Researcher: The surface this antibody Fv covers on its target, a DUF6855 domain-containing protein, is mostly strands and loops, with both hydrophobic and charged side chains.

Target sequence: MSGGTKDDPWQLTTAPGTSSYTMYRDDSVDPPLLVCQVGATKLTYLARAIDDLHAWLVEQGDWVPLGAADEQKAAADGAVEAWGRAEDNPVGGWYGTRKGYRGRFGMYLPPLLEQLGLAELTHDARNNKVRAA

Starting design: VH: EVKLVESGGGLVQPGGSLSLSCAASGFTFSDAVMTWVRQPPGKALEWLALIQSEAEGSTTEYSASVKGRFTISRDNSQSILYLQMNALRAEDSATYYCTRVIIEQIGFKYWGQGTTLTVSS VL: DIQMTQSPASLSVSVGETVTITCRATKNIKKVVAWYQQKQGRSPQLLVYAASYLEDGVPSRFSGSGSGTQFSLRINSLQSEDFGNYYCQHMFEAPITFGGGTKLEIK

Here is the predicted structure of the unmutated complex.
């Protein structure tokens, strides 16, 4: 599976198809980071989020909604975004580079998992869902 | 309600300096990506500068036309965006807008009303 | 740097007509194109994002299309409130650039 480096990043689209973005894994730092470039804007996550989200989706065993409409809003209960912010997730509350940061985890992680073959993602105009593959 | 209000425009001589401000409210400013865009009278829009969110280190990008002369910065505690403009030229005369990027749309959704700079001898 | 070549520079048309404004990018920018409307004396307003998606509140007579290097904004059944200036813009990478604009005048 090619891609995922700074020079050859993964090429992705959001679930409803409204946005294109790239991601790459930066292993040159500790802890490793997942760098998301959405046009000229940047979001950074802990790279472990790929495996942690996949494991959590396996535990759910069914379709899970993605989450909030934007980074400024509270995440819907039970959604991927809510889990990505939750104090009891594997990293203690958020996968971003700053504690409390709400970088739209539920929007940008699931399409990567789909491209990696780890998840099944819907592509409706609204109210998309994801499950482990 | 998202609100952006630019201020600090005026009349300046060539070679002079001026600082613009943009007061932001109605959203969590420190999480937002912000830009400055200008428009000379009767001409097209021109993007000038972008500053990333606090979480991304508030790193900056500039257009070639202003790099080295203009500095974008932010005060996240007061929710104010700044544009420091030095070595001003006649072609810098324009209305200056601050804008907020919506990452999900990759677009400039929220605009202030603008503040006008005139550079004239 | 990526340049956006917008055409035509101006149009003079009657209410009820259909117009198409185009932008060409100098590099494949996928669908990372927005369109803006600016009425005289006002700030720009976002109309279309991601080449083809309408911003909330934008009338359905507006539509965007394109991918790669060629993009279009179409206005069906033009209304008197649609006159003004229109700009395409990419945000695929820095530096961000706008098209040169299209002035839409109603006869």
């Amino acid at each position: 599976m090619s891609g995922g480096t700074k020079d050859d990043p993964w090429q992705l689209t959001t679930a409803p198809g409204t946005s294109s973005y790239t991601m790459y894994r930066d292993d040159s730092v500790d802890p490793p980071l997942l760098v998301c470039q959405v046009g000229a804007t940047k979001l950074t996550y802990l790279a472990r989020a790929i495996d942690d989200l996949h494991a959590w989706l396996v535990e759910q065993g069914d379709w899970v909604p993605l989450g909030a409409a934007d980074e400024q809003k509270a995440a819907a209960d039970g959604a991927v975004e809510a889990w990505g912010r939750a104090e009891d997730n594997p990293v203690g509350g958020w996968y971003g580079t700053r504690k409390g940061y709400r970088g739209r985890f539920g929007m940008y992680l699931p399409p990567l998992l789909e491209q990696l073959g780890l998840a099944e993602l819907t592509h409706d105009a609204r109210n998309n869902k994801v499950r482990a593959a | 309600e998202v609100k952006l209000v630019e201020s600090g425009g005026g009349l300046v001589q060539p070679g002079g300096s001026l600082s613009l401000s943009c007061a932001a409210s109605g959203f969590t400013f420190s999480d937002a990506v912000m830009t400055w865009v200008r428009q000379p009278p009767g001409k097209a829009l021109e993007w000038l500068a972008l500053i990333q969110s606090e979480a991304e280190g508030s790193t900056t990008e500039y257009s070639a036309s202003v790099k080295g002369r203009f500095t974008i910065s932010r005060d996240n505690s007061q929710s104010i965006l700044y544009l420091q403009m030095n070595a001003l030229r006649a072609e810098d005369s324009a209305t200056y807008y601050c804008t907020r990027v919506i990452i999900e749309q990759i677009g400039f959704k929220y605009w202030g009303q603008g503040t006008t700079l005139t550079v004239s001898s | 740097d990526i340049q956006m070549t917008q055409s035509p520079a101006s149009l003079s048309v009657s209410v009820g007509e259909t117009v198409t404004i185009t932008c060409r990018a100098t590099k494949n920018i996928k669908k990372v194109v927005a369109w803006y409307q600016q009425k005289q004396g006002r700030s720009p307003q976002l109309l279309v994002y991601a080449a083809s998606y309408l911003e909330d509140g934008v009338p359905s007579r507006f539509s965007g299309s394109g991918s790669g290097t060629q993009f279009s904004l179409r206005i069906n059944s033009l209304q008197s409130e649609d006159f003004g200036n229109y700009y395409c813009q990419h945000m695929f990478e820095a530096p961000i650039t706008f098209g040169g604009g299209t002035k839409l005048e109603i006869k």

How does the binder sit there?

Modeller: All structures and binding effects here come from computation, not measurement. Binder residues carry H: or L: for the heavy or light chain, and target residues have no prefix. Numbering is sequential along each chain, not by an antibody scheme.

CDR-H2 runs along A40 to T44 and reaches the loop bearing R98 and Y101. CDR-H3 covers V38, L43 and R104, CDR-H1 meets Q72, and the light chain touches T18, S20 and A40. Each variant is compared with the reference, the best design so far.

Researcher: What happens with H:D31S in CDR-H1 and H:I106V in CDR-H3?

Modeller: The pair gives a predicted gain and becomes the reference. H:D31 rests against Y101, whereas serine only grazes E71 and Q72. H:I106 leans on S19 and V38, while the shorter valine just brushes them and G39. These lighter contacts do not explain the gain. Removing a negative charge near E71 may help, but neither change is tested alone.

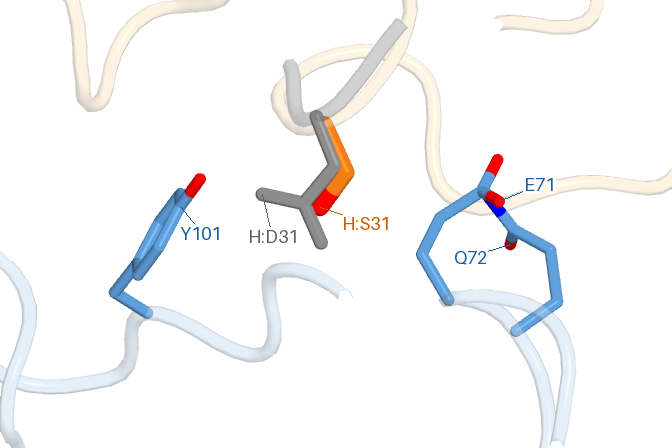
H:D31S beside E71, Q72 and Y101, with the old side chain gray, the new one orange and target residues blue. The close-ups each come from a single predicted structure, whose polar contacts are dashed; a bond that most other predictions lack is treated as absent in the text.

Researcher: And H:I103H, in CDR-H3?

Modeller: Predicted affinity decreases sharply, so isoleucine stays. It nestles against V38, T41 and R104, whereas the histidine variant cannot be placed reliably on the target. A polar ring probably suits this patch less well than a branched aliphatic side chain.

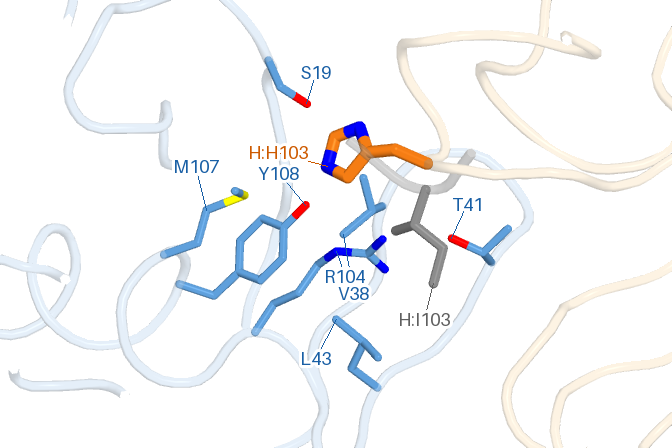
H:I103H overlaid on the reference pose, among target residues including V38, T41, L43 and R104.

Researcher: What about H:Q52D, in CDR-H2?

Modeller: It is predicted to be highly damaging and is dropped. Glutamine hydrogen-bonds to the backbone of A40 and K42 while lying against T41. The variant has no dependable pose, but aspartate is shorter and lacks the amide's hydrogen-bond donor, so it plausibly cannot satisfy that backbone.

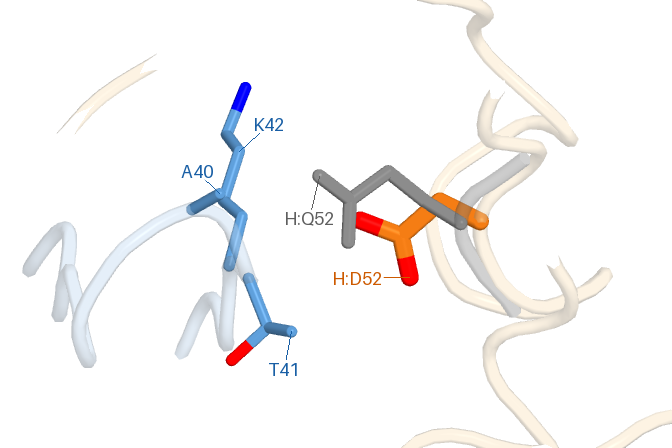
H:Q52D overlaid on the reference pose, with A40, T41 and K42.

Researcher: How does H:V33R in CDR-H1 fare alongside L:Y53F in CDR-L2?

Modeller: Together they bring a large predicted loss, and neither is kept. In the reference, H:V33 sits against T41 and L:Y53 against T18; the variant's placement is uncertain. A long, charged arginine might crowd T41, although losing the tyrosine hydroxyl could also matter.

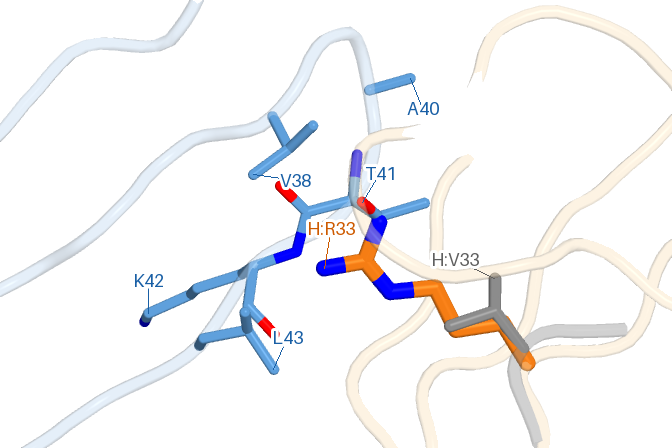
H:V33R overlaid on the reference pose, near V38 and A40 to L43.

Researcher: Suppose the change is H:A55Y, in CDR-H2.

Modeller: That is predicted to improve binding, and it joins the reference. Alanine contacts Y101 alone, while tyrosine spreads across R98, G100 and Y101. Covering more of this loop with a broad ring is a likely contributor. Elsewhere, H:S31 settles against E71 and hydrogen-bonds to it.

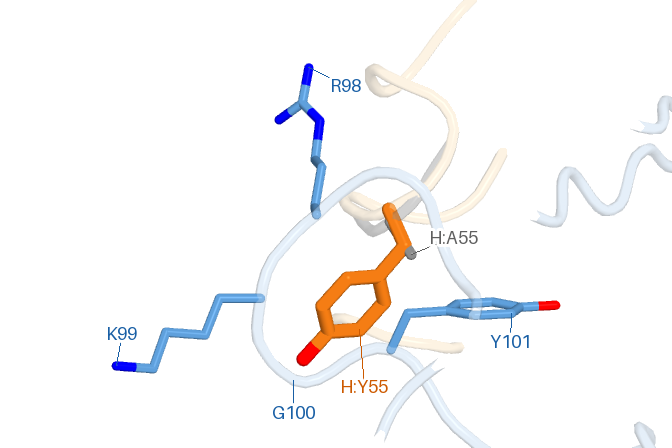
H:A55Y beside R98, K99, G100 and Y101.

Researcher: What does L:M91V do in CDR-L3?

Modeller: It is predicted to be deleterious, so methionine remains. The backbone-to-backbone hydrogen bond with A40 survives, but the packing against A40 goes, presumably because valine lacks the reach. The heavy chain's contacts shift too. H:Y55 gains R102, H:E104 gains S19 and H:V106 gains V38, while H:S31 loses E71 and H:I103 loses R104, so the cost may not be purely local.

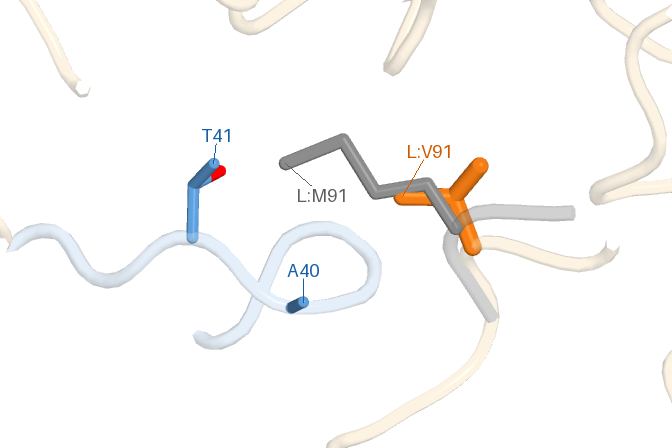
L:M91V with A40 and T41.

Researcher: And H:Y55W combined with H:E104D in CDR-H3?

Modeller: Predicted affinity decreases, and the reference holds. Tryptophan keeps R98 and Y101, trades G100 for R102 and adds a backbone hydrogen bond to T97, while H:E56 gains a hydrogen bond to Y101. H:D104 retains the glutamate's salt bridge to R104 and contact with M107, and no longer sits close to the like-charged D70. This looks favorable, so the contacts leave the loss unexplained.

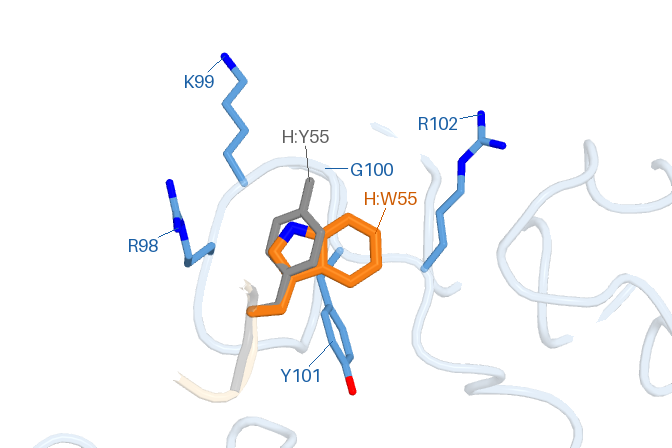
H:Y55W beside the target stretch from R98 to R102.

Researcher: What comes of H:G57D in CDR-H2 with H:V106T?

Modeller: The combination is predicted to be beneficial, and both changes are carried forward. Glycine scarcely reaches R98, whereas aspartate forms a salt bridge with it. Threonine, about valine's size but more polar, turns a glancing contact with V38 into a closer fit. H:E104 also gains a backbone hydrogen bond to S19. Charge pairing is an appealing explanation, but the two changes cannot be separated.

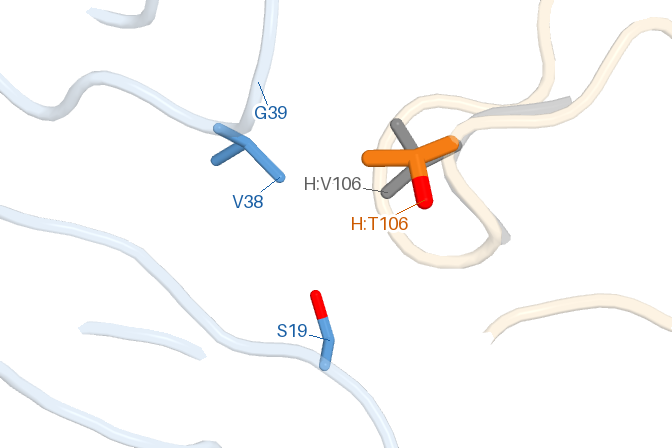
H:V106T near S19, V38 and G39.

Researcher: How about H:Y55D?

Modeller: It is predicted to impair binding, so tyrosine is retained. Aspartate still meets R98 and Y101 and makes a backbone hydrogen bond to T97, but it gives up G100. Reduced coverage may be the cost, or perhaps an extra acid is unwelcome among H:E54, H:E56 and H:D57.

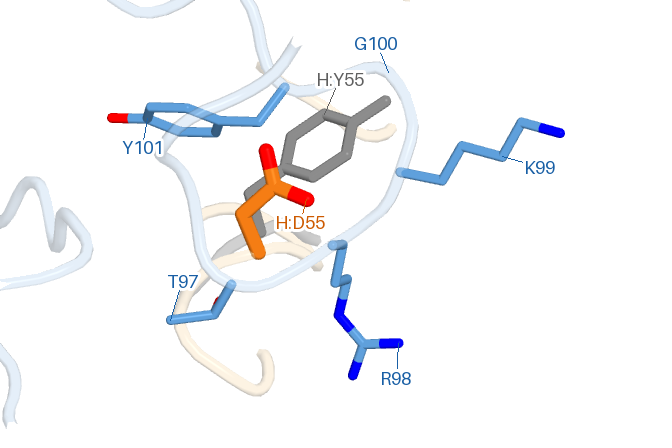
H:Y55D beside the target loop from T97 to Y101.

Researcher: What if H:S31D is paired with L:K30H in CDR-L1?

Modeller: The result is a predicted loss, and both are set aside. In the current reference, H:S31 lies against E71 and hydrogen-bonds to Q72. Aspartate loses that bond and remains against E71, putting acid beside acid. L:K30 hydrogen-bonds to Q11, while histidine finds no lasting partner on the target. Either change could be responsible.

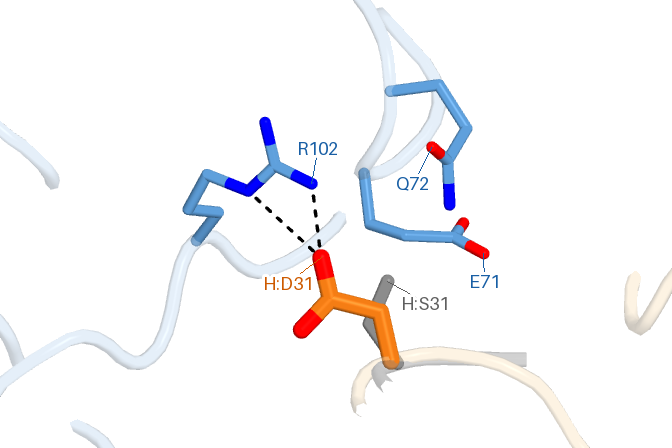
H:S31D with E71, Q72 and R102.

Researcher: And H:E54N, in CDR-H2?

Modeller: Predicted affinity decreases, so glutamate stays. Its backbone hydrogen bond to R98 disappears, leaving asparagine only skimming K99, and H:S31 loses its bond to Q72. The negative charge may help position CDR-H2 against this basic loop, even without a direct salt bridge in the reference.

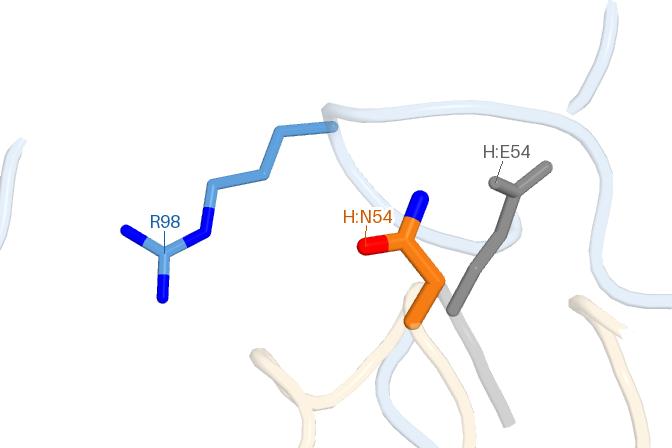
H:E54N with R98.

Researcher: What follows from H:T28S in CDR-H1 plus H:E56D in CDR-H2?

Modeller: This variant is predicted to be damaging and is not adopted. Serine keeps threonine's backbone hydrogen bond to Q72 but not its side-chain one, and H:S31 also lets go of Q72. H:D56 preserves the hydrogen bonds to T44 and the contacts with K42 and L43, but no longer fits snugly against T44. It gains a salt bridge to R102, which apparently does not offset what the smaller side chains surrender.

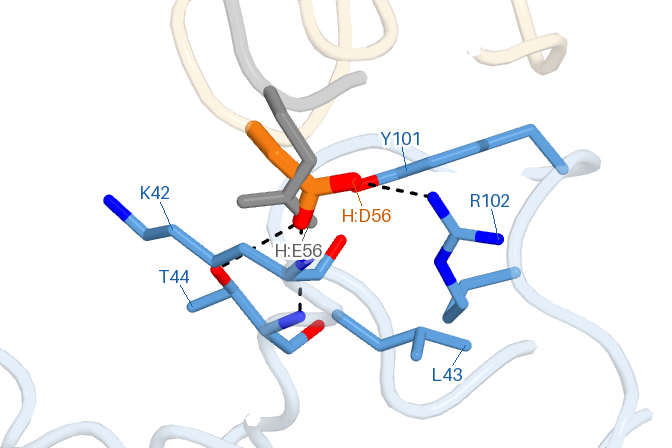
H:E56D among K42, L43, T44, Y101 and R102.

Researcher: How does H:I103Y compare?

Modeller: It is predicted to impair binding severely, and isoleucine again stays. Tyrosine keeps T41, L43 and R104 but loses V38. H:T106 also loses V38, and the hydrogen bonds from H:E104 to S19 and L:K30 to Q11 vanish, despite new packing elsewhere against K42, R104 and S20. Together with histidine, this suggests that the site accommodates rings poorly.

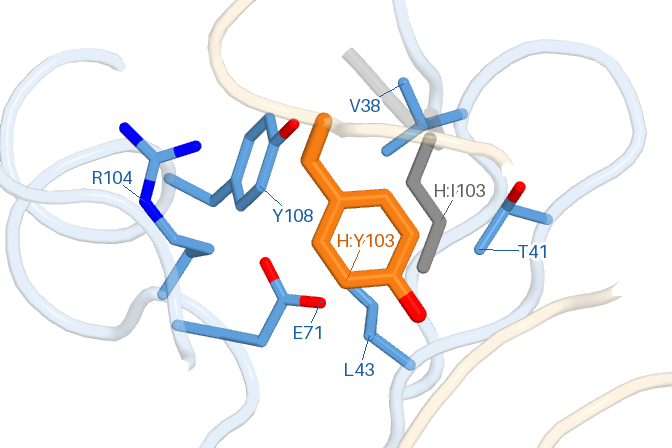
H:I103Y among V38, T41, L43, E71, R104 and Y108.

Researcher: And H:T28H together with H:Y55G?

Modeller: The pair is predicted to be neutral, so the reference is unchanged. Histidine keeps the backbone hydrogen bond to Q72, loses the side-chain one and leans on Y101. Glycine gives up tyrosine's coverage and only faintly contacts T97, R98 and R102. Meanwhile, R102 gains a hydrogen bond with H:S53 and a salt bridge with H:E56. These new contacts may compensate, which would make tyrosine just one way to engage this loop.

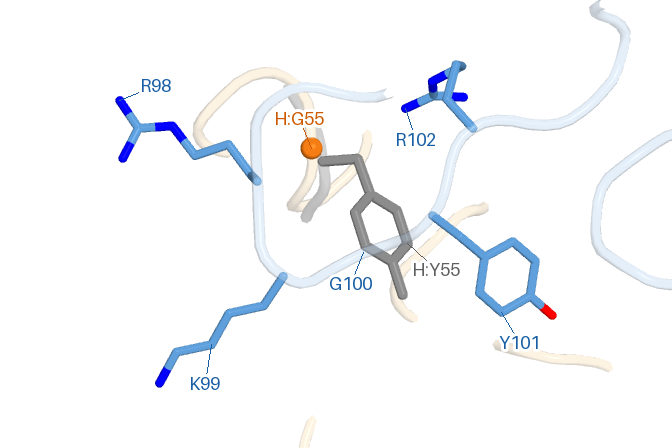
H:Y55G beside R98, K99, G100, Y101 and R102.

Researcher: Which design comes out best overall?

Modeller: The one carrying H:D31S, H:A55Y, H:G57D and H:I106T. It shows a large predicted gain over the start, and its interface is modelled with confidence.

Final design: VH: EVKLVESGGGLVQPGGSLSLSCAASGFTFSSAVMTWVRQPPGKALEWLALIQSEYEDSTTEYSASVKGRFTISRDNSQSILYLQMNALRAEDSATYYCTRVIIEQTGFKYWGQGTTLTVSS VL: DIQMTQSPASLSVSVGETVTITCRATKNIKKVVAWYQQKQGRSPQLLVYAASYLEDGVPSRFSGSGSGTQFSLRINSLQSEDFGNYYCQHMFEAPITFGGGTKLEIK

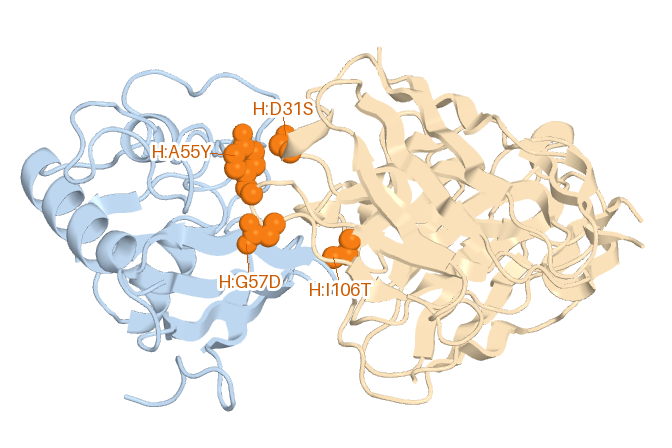
The whole final complex, with the target pale blue, the binder pale orange and side chains that differ from the start as orange spheres.

Researcher: So what does this target want from a binder?

Modeller: The predictions most strongly favor a branched aliphatic side chain at H:I103, against V38, T41 and L43, and an amide at H:Q52 that reaches the backbone of A40 and K42. Nearby, they prefer the long, hydrophobic L:M91 against A40. At the loop around R98, they favor acidic H:E54 and aromatic H:Y55, although glycine is tolerated in place of that tyrosine when paired with H:T28H.

Evidence from paired changes is less certain. It supports an acid at H:D57 facing R98, a small neutral H:S31 beside E71, and a compact H:T106 against V38. It also leans toward keeping H:V33, H:E56, H:E104 and L:K30.

Above all, the predictions argue against histidine or tyrosine replacing H:I103, aspartate replacing H:Q52, and H:V33R combined with L:Y53F. Acids also need careful placement, since aspartate in place of H:Y55 brings a predicted loss even with R98 alongside.